Client: How does a small binder grip a helical surface that mixes greasy, aromatic and charged side chains? My target is a nucleotide modification associated domain-containing protein from a prokaryotic dsDNA virus.

The target sequence: MKHDHMIELMSDIMTEIMDTHRKGQKEYAMDEDNVFANFERIAEQTGFDKKMILWIYFMKHVDGIASYLRGHQSQREDVRGRLTDAMVYLSILWGMIDSEDMKYPNKSKYYYNRLKGETSNGIRETR

The starting minibinder: SKAKEILQKIIKLIVIVRKDDPMSKEDAERLLRRFMELIDGEIGDFDDDEIDQAVESFRKLIK

Consultant: It has to bury nonpolar surface without stranding polar groups. Initially, its first two helices cover target Phe48, Met52 and Ile56, while its Asp21 and Arg34 form salt bridges with target Lys60 and Asp63. Every structure and binding effect here comes from computation and an interface score, not from experiment. Each trial edits the template, meaning the best design so far.

Client: What happens with leucine 31 to methionine and phenylalanine 35 to isoleucine?

Consultant: Predicted affinity falls. In the template, both second-helix residues touch target Ile56, with Leu31 also reaching Met59 and Phe35 reaching Phe48 and Met52. The variant has no reliable pose. Losing the broad ring may matter, but either edit could be responsible.

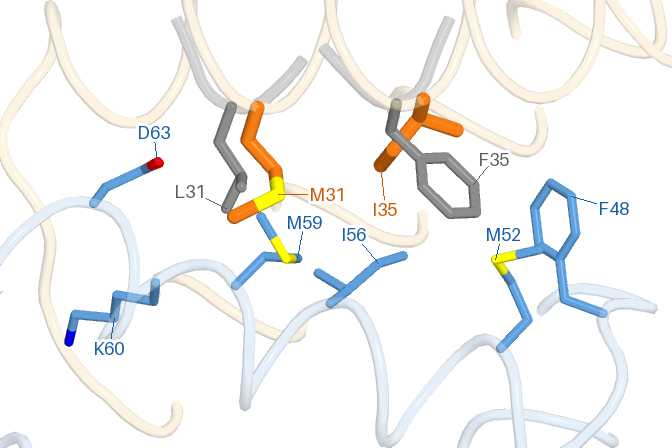
Leucine 31 to methionine and phenylalanine 35 to isoleucine near target Phe48, Met52, Ile56 and Met59, with old side chains gray, new ones orange and target residues blue. In every panel, a dashed line is a polar contact in that particular model; some don't hold up in repeat predictions, and the text doesn't count them.

Client: And aspartate 21 to glutamate with arginine 34 to glutamate?

Consultant: Predicted affinity rises, making this the template. In the binder's loop, the longer Glu21 keeps the salt bridge to target Lys60, loses a backbone hydrogen bond there, and gains contact with Tyr57 and a hydrogen bond to Tyr89. Binder Glu34 trades a salt bridge for a like charge beside target Asp63, so the loop edit looks the likelier benefit.

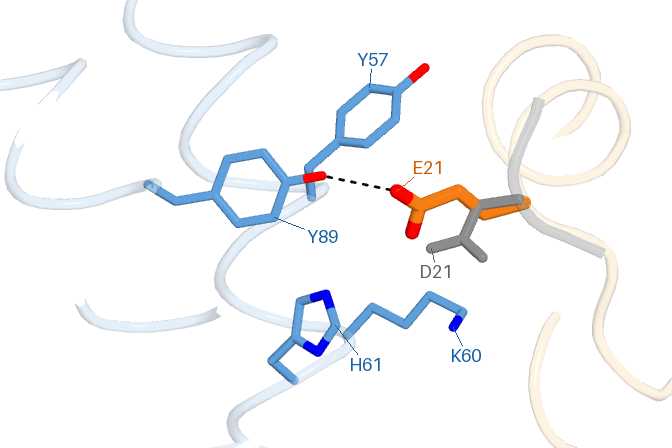
Aspartate 21 to glutamate, with target Tyr57, Lys60 and Tyr89.

Client: Lysine 12 to glutamine and glutamate 21 to valine?

Consultant: Predicted affinity is far lower, and the placement becomes uncertain. Binder Lys12 had hydrogen-bonded to the backbone of target Gln45. Valine cannot reproduce Glu21's polar bonds to target Lys60 and Tyr89, a plausible cost.

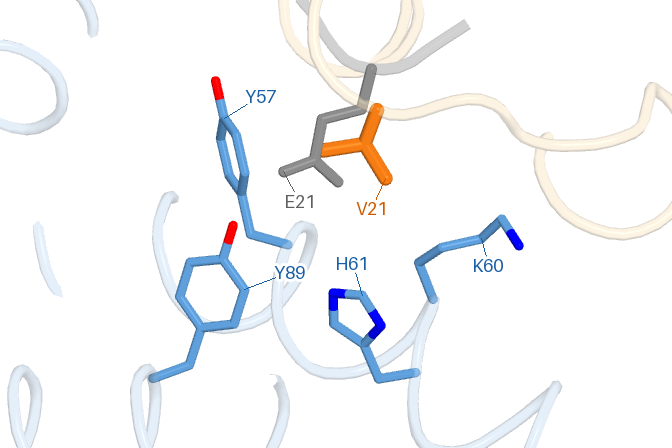
Glutamate 21 to valine, with target Tyr57, Lys60 and Tyr89.

Client: How about isoleucine 14 to valine with phenylalanine 35 to isoleucine?

Consultant: That is inferior by the score. Binder Val14 no longer reaches target Ile56, and Ile35 keeps Ile56 but loses Phe48 and Met52. Binder Leu31 also slips off target Met59. New contacts from binder Lys9 and Ile39 apparently cannot offset the thinner packing.

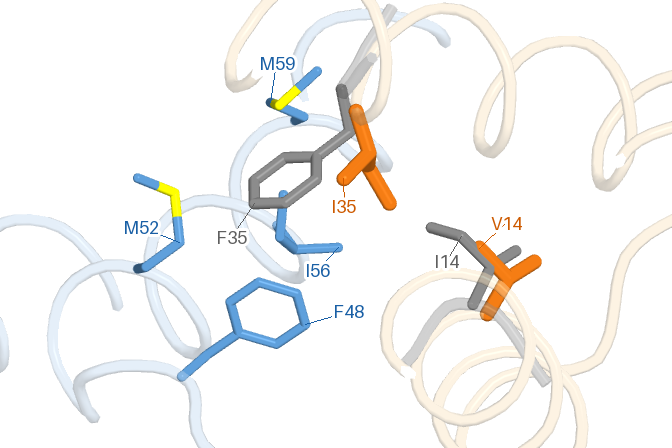
Phenylalanine 35 to isoleucine and isoleucine 14 to valine, with target Phe48, Met52 and Ile56.

Client: Leucine 13 to glutamate, valine 17 to threonine and glutamate 34 to aspartate?

Consultant: Predicted affinity falls steeply, with no dependable pose. On the first helix, Leu13 nestles among target Thr46, Phe48, Ile53 and Ile56, and Val17 touches Tyr57. Burying a carboxylate in that greasy pocket is probably costly, though the other edits may contribute.

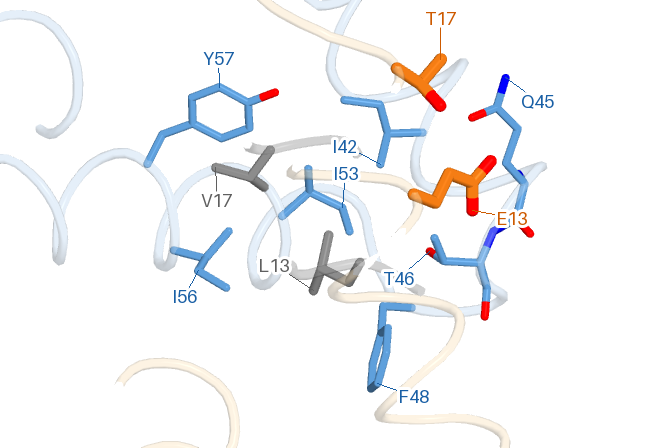
Leucine 13 to glutamate and valine 17 to threonine, overlaid on the template's pose, with target Phe48, Ile53, Ile56 and Tyr57.

Client: Leucine 13 to asparagine, glutamate 21 to arginine and phenylalanine 35 to leucine?

Consultant: This is far inferior by the score. No trustworthy pose emerges, and there are three suspects: a polar amide in Leu13's pocket, a positive charge facing target Lys60, and a lost ring beside target Phe48.

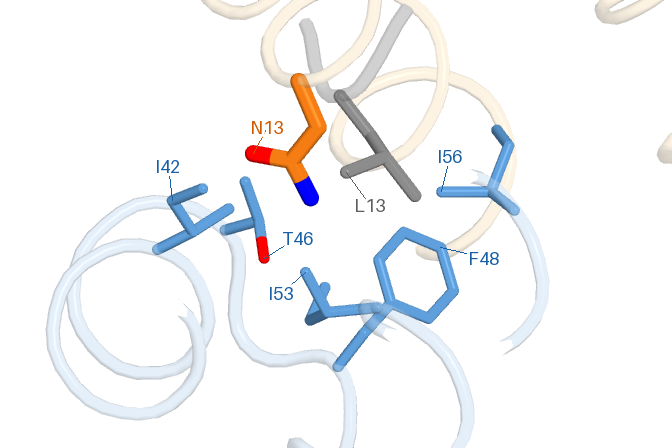
Leucine 13 to asparagine, overlaid on the template's pose, with target Thr46, Phe48, Ile53 and Ile56.

Client: What of glutamate 34 to valine with phenylalanine 35 to lysine?

Consultant: Predicted affinity is much lower, and the binder cannot be placed reliably. Valine removes the like charge near target Asp63, but lysine brings a charge to where Phe35 covered target Phe48, Met52 and Ile56, which I suspect outweighs any relief.

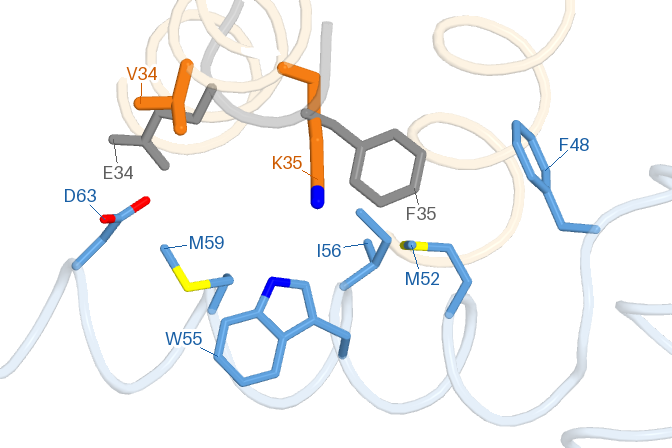
Phenylalanine 35 to lysine and glutamate 34 to valine, with target Phe48, Met52, Ile56 and Asp63.

Client: Isoleucine 6 to valine, aspartate 20 to asparagine and phenylalanine 35 to methionine?

Consultant: Predicted affinity falls sharply, leaving the pose unresolved. Binder Ile6 only grazed target Phe48, whereas Asp20 hydrogen-bonded to Tyr57. Asparagine may weaken that bond, and flexible methionine may fill Phe35's space less well.

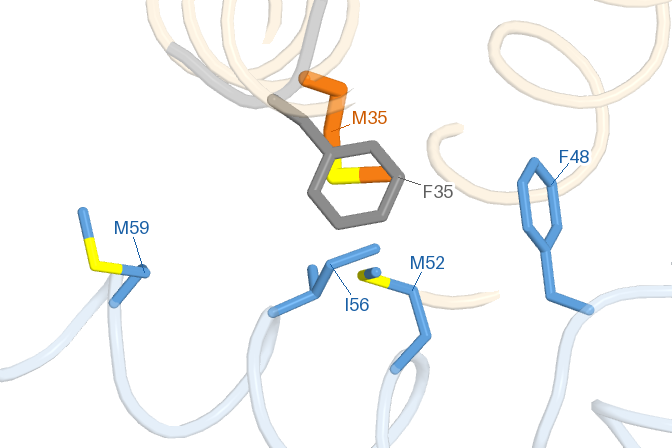
Phenylalanine 35 to methionine, with target Phe48, Met52 and Ile56.

Client: Glutamate 21 to valine together with phenylalanine 35 to methionine?

Consultant: The pair is far inferior by the score and gives no credible pose. It removes both the acid facing target Lys60 and the ring against target Phe48. Each edit has appeared in another losing combination, but neither alone.

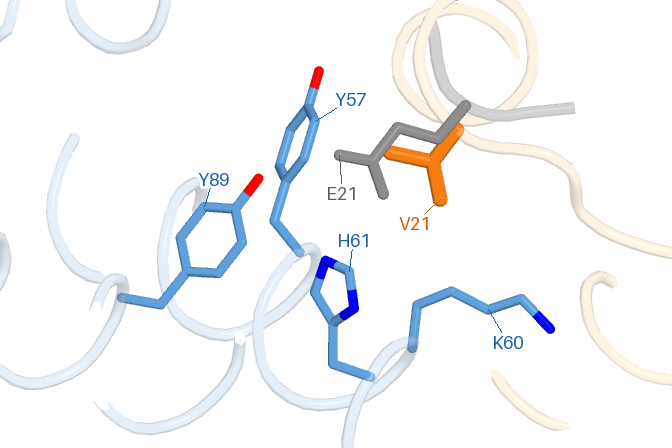
Glutamate 21 to valine, with target Tyr57, Lys60 and Tyr89.

Client: And glutamate 21 to aspartate with aspartate 40 to glycine?

Consultant: Predicted affinity is essentially unchanged, so the template stays. Binder Asp21 keeps the salt bridge to target Lys60 but loses Tyr57 and Tyr89, while binder Pro22 gains a backbone hydrogen bond to Lys60. Binder position 40 has no steady contact either way. The charge may therefore matter more than glutamate's reach, which weakens my earlier explanation.

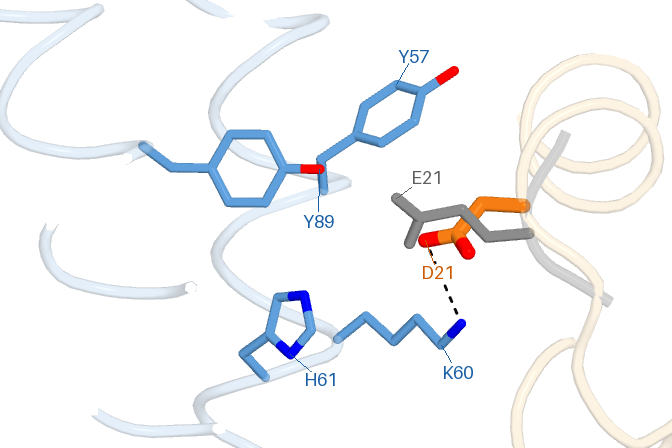
Glutamate 21 to aspartate, with target Tyr57, Lys60 and Tyr89.

Client: Proline 22 to alanine and leucine 38 to aspartate?

Consultant: Predicted affinity is far lower, without a believable pose. Binder Pro22 only brushed target Lys60, and Leu38 lightly touched Met52, Trp55 and Met59. Such faint contacts explain little, though an acid suits those nonpolar neighbors poorly and proline may brace the loop.

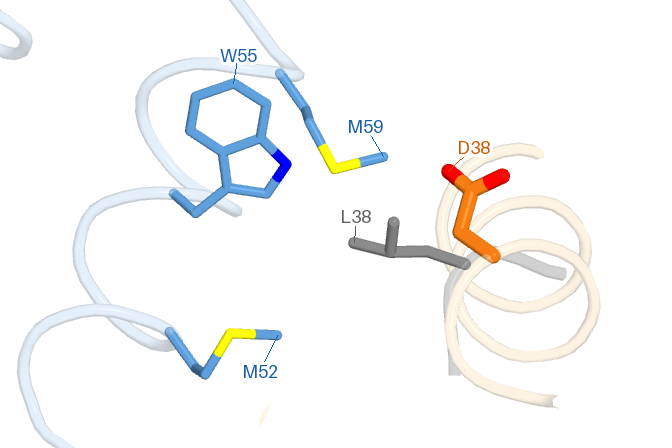
Leucine 38 to aspartate, overlaid on the template's pose, with target Met52, Trp55 and Met59.

Client: Isoleucine 10 to threonine, leucine 13 to isoleucine and phenylalanine 35 to leucine?

Consultant: Predicted affinity falls a long way, and the placement is doubtful. All three original residues touch target Phe48. Added polarity, altered branching and a missing ring may together spoil the fit around it.

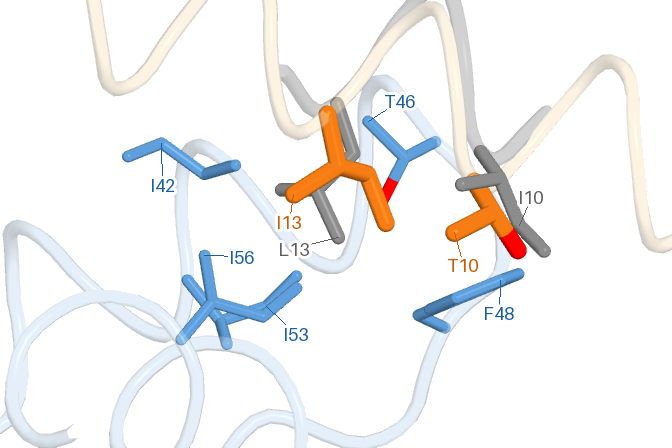
Leucine 13 to isoleucine and isoleucine 10 to threonine, with target Phe48, Ile53 and Ile56.

Client: What about lysine 9 to arginine with leucine 13 to phenylalanine?

Consultant: Predicted affinity is higher, and both edits enter the template. Binder Phe13 retains leucine's four partners and adds target Ile42, suggesting the pocket had room for a ring. Arg9 still touches target Phe48 and adds hydrogen bonds to the backbone of Thr46 and Gly47. Elsewhere, binder Leu38 gains target Trp55 and Arg30 gains Asp63, while Lys12 loses its packing on Gln45 and Ile14 leaves Ile56. The edits' shares cannot be separated.

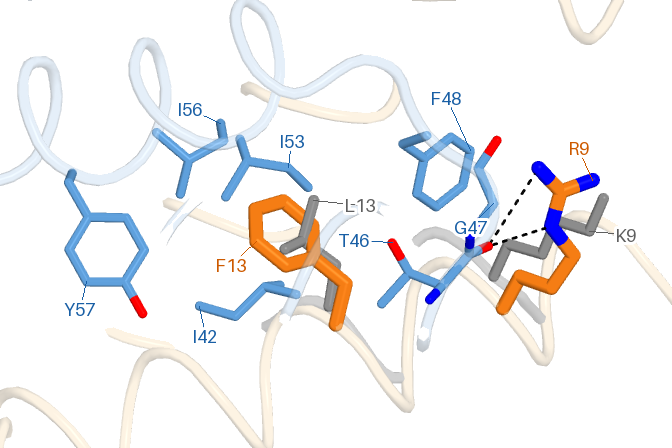
Leucine 13 to phenylalanine and lysine 9 to arginine, with target Ile42, Thr46, Gly47 and Phe48.

Client: Isoleucine 10 to alanine, glutamate 34 to glutamine and the binder's lysine 60 to glutamate?

Consultant: This is superior by the score and becomes the template. Neutral Gln34 hydrogen-bonds to target Asp63, plausibly relieving a repulsion, although binder Arg30 loses its contact there. Binder Ala10 still touches target Phe48, and Ile6 now rests against it too. Position 60, on the binder's third helix, has no lasting contact before or after.

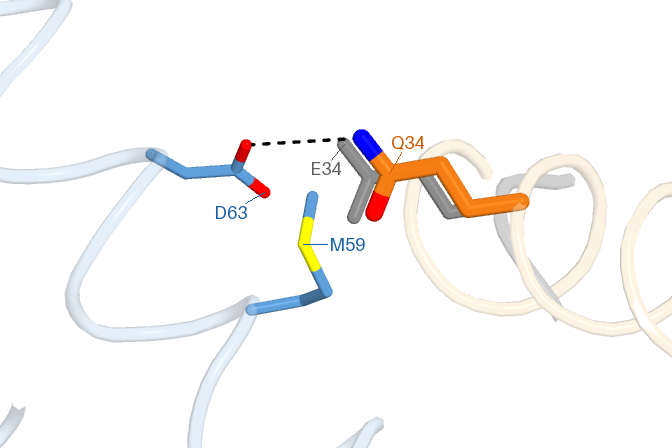
Glutamate 34 to glutamine, with target Met59 and Asp63.

Client: Lysine 12 to glutamine with phenylalanine 35 to isoleucine?

Consultant: Predicted affinity is much lower, with no secure pose. Binder Lys12 has no steady contact in this template, so suspicion falls mainly on losing Phe35's coverage of target Phe48, Met52 and Ile56.

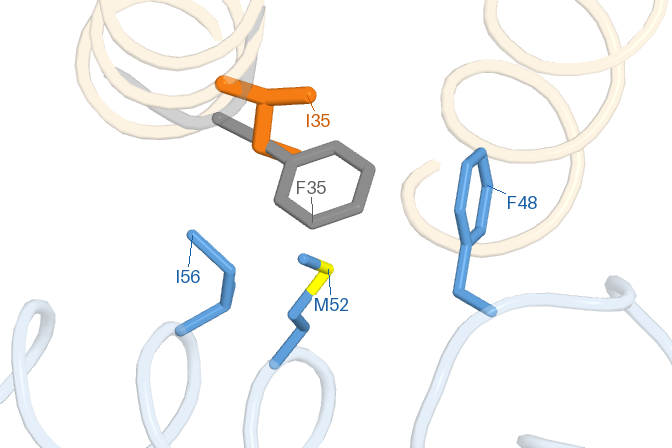
Phenylalanine 35 to isoleucine, overlaid on the template's pose, with target Phe48, Met52 and Ile56.

Client: Isoleucine 16 to phenylalanine, methionine 23 to aspartate and isoleucine 43 to leucine?

Consultant: The combination is far inferior by the score, its pose uncertain. Binder Ile16 rested on target Ile42 and Met23 on Lys60, while Ile43 had no stable contact. A ring might crowd the first spot, and aspartate might forfeit packing at the second.

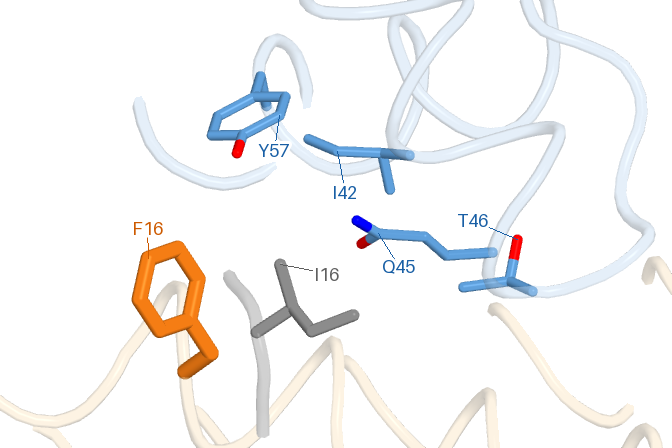
Isoleucine 16 to phenylalanine, with target Ile42, Gln45, Thr46 and Tyr57.

Client: Isoleucine 6 to valine and isoleucine 43 to glutamate?

Consultant: Predicted affinity rises, and the template takes both. Binder Val6 preserves the contact with target Phe48, and the loop residue Glu43 adds one, perhaps through its methylene groups. These contacts only partly explain the gain.

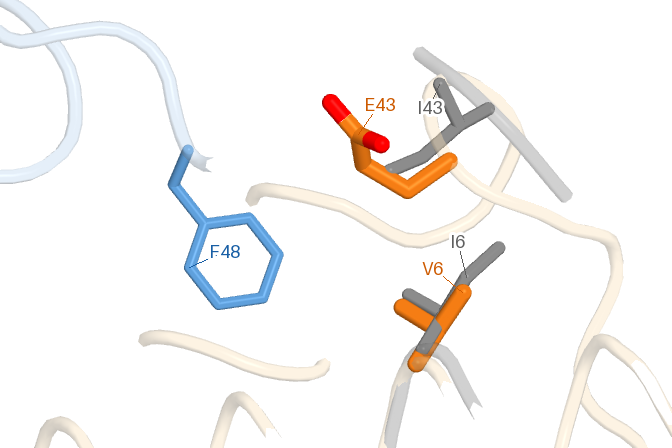
Isoleucine 6 to valine and isoleucine 43 to glutamate, with target Phe48.

Client: Glutamate 37 to arginine and glutamate 42 to isoleucine?

Consultant: Predicted affinity holds about level, so neither is kept. Binder position 37 stays clear of the target. Binder Ile42 sits against target Met52, which glutamate merely skimmed, but extra contact need not bring a better score.

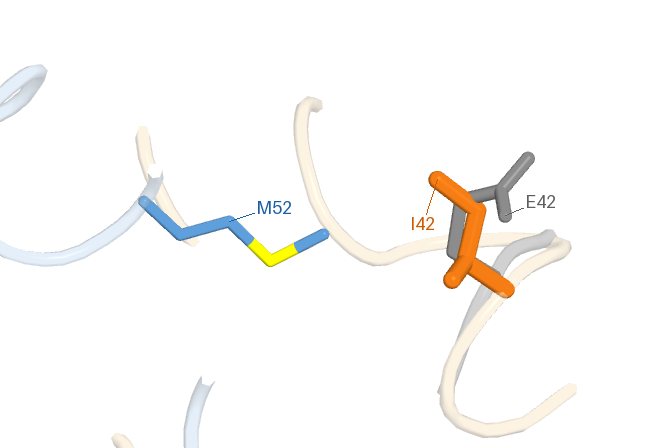
Glutamate 42 to isoleucine, with target Met52.

Client: Which design comes out best?

Consultant: The template carrying Val6, Arg9, Ala10, Phe13, Glu21, Gln34, Glu43 and Glu60. Its predicted affinity is far higher than at the start, and its modelled interface is confident.

Its sequence: SKAKEVLQRAIKFIVIVRKDEPMSKEDAERLLRQFMELIDGEEGDFDDDEIDQAVESFRELIK

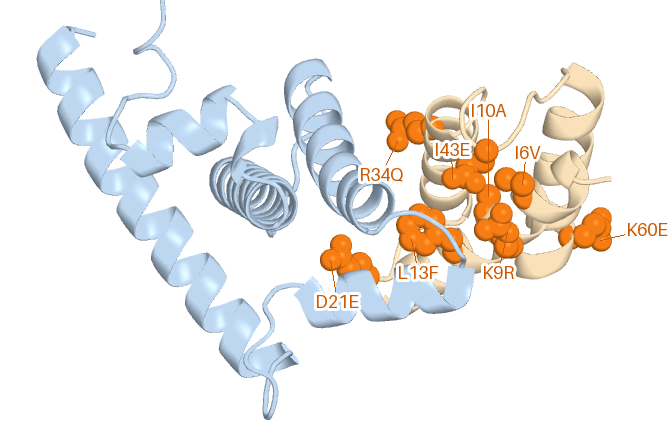
The final complex, with the target pale blue, the binder pale orange and side chains that differ from the start as orange spheres.

Client: What does this target want from a binder?

Consultant: The predictions favor a nonpolar core with polar edges. Binder Phe13 covers target Ile42, Thr46, Ile53 and Ile56, while Phe35 covers Phe48, Met52 and Ile56. Every variant replacing Phe35 fares worse, though always alongside other edits. Binder Val6, Ala10 and Ile39 surround target Phe48, and Ile16, Val17, Leu31 and Leu38 extend the greasy face.

At the edges, they favor binder Arg9 reaching the backbone of target Thr46, Asp20 bonding to Tyr57, and an acid at binder position 21 facing Lys60. Neutral glutamine seems suitable at binder position 34, although its bond to target Asp63 does not persist in the final model. They argue against polar side chains at binder positions 13 and 38, losing the ring at 35, and giving up the negative charge at 21.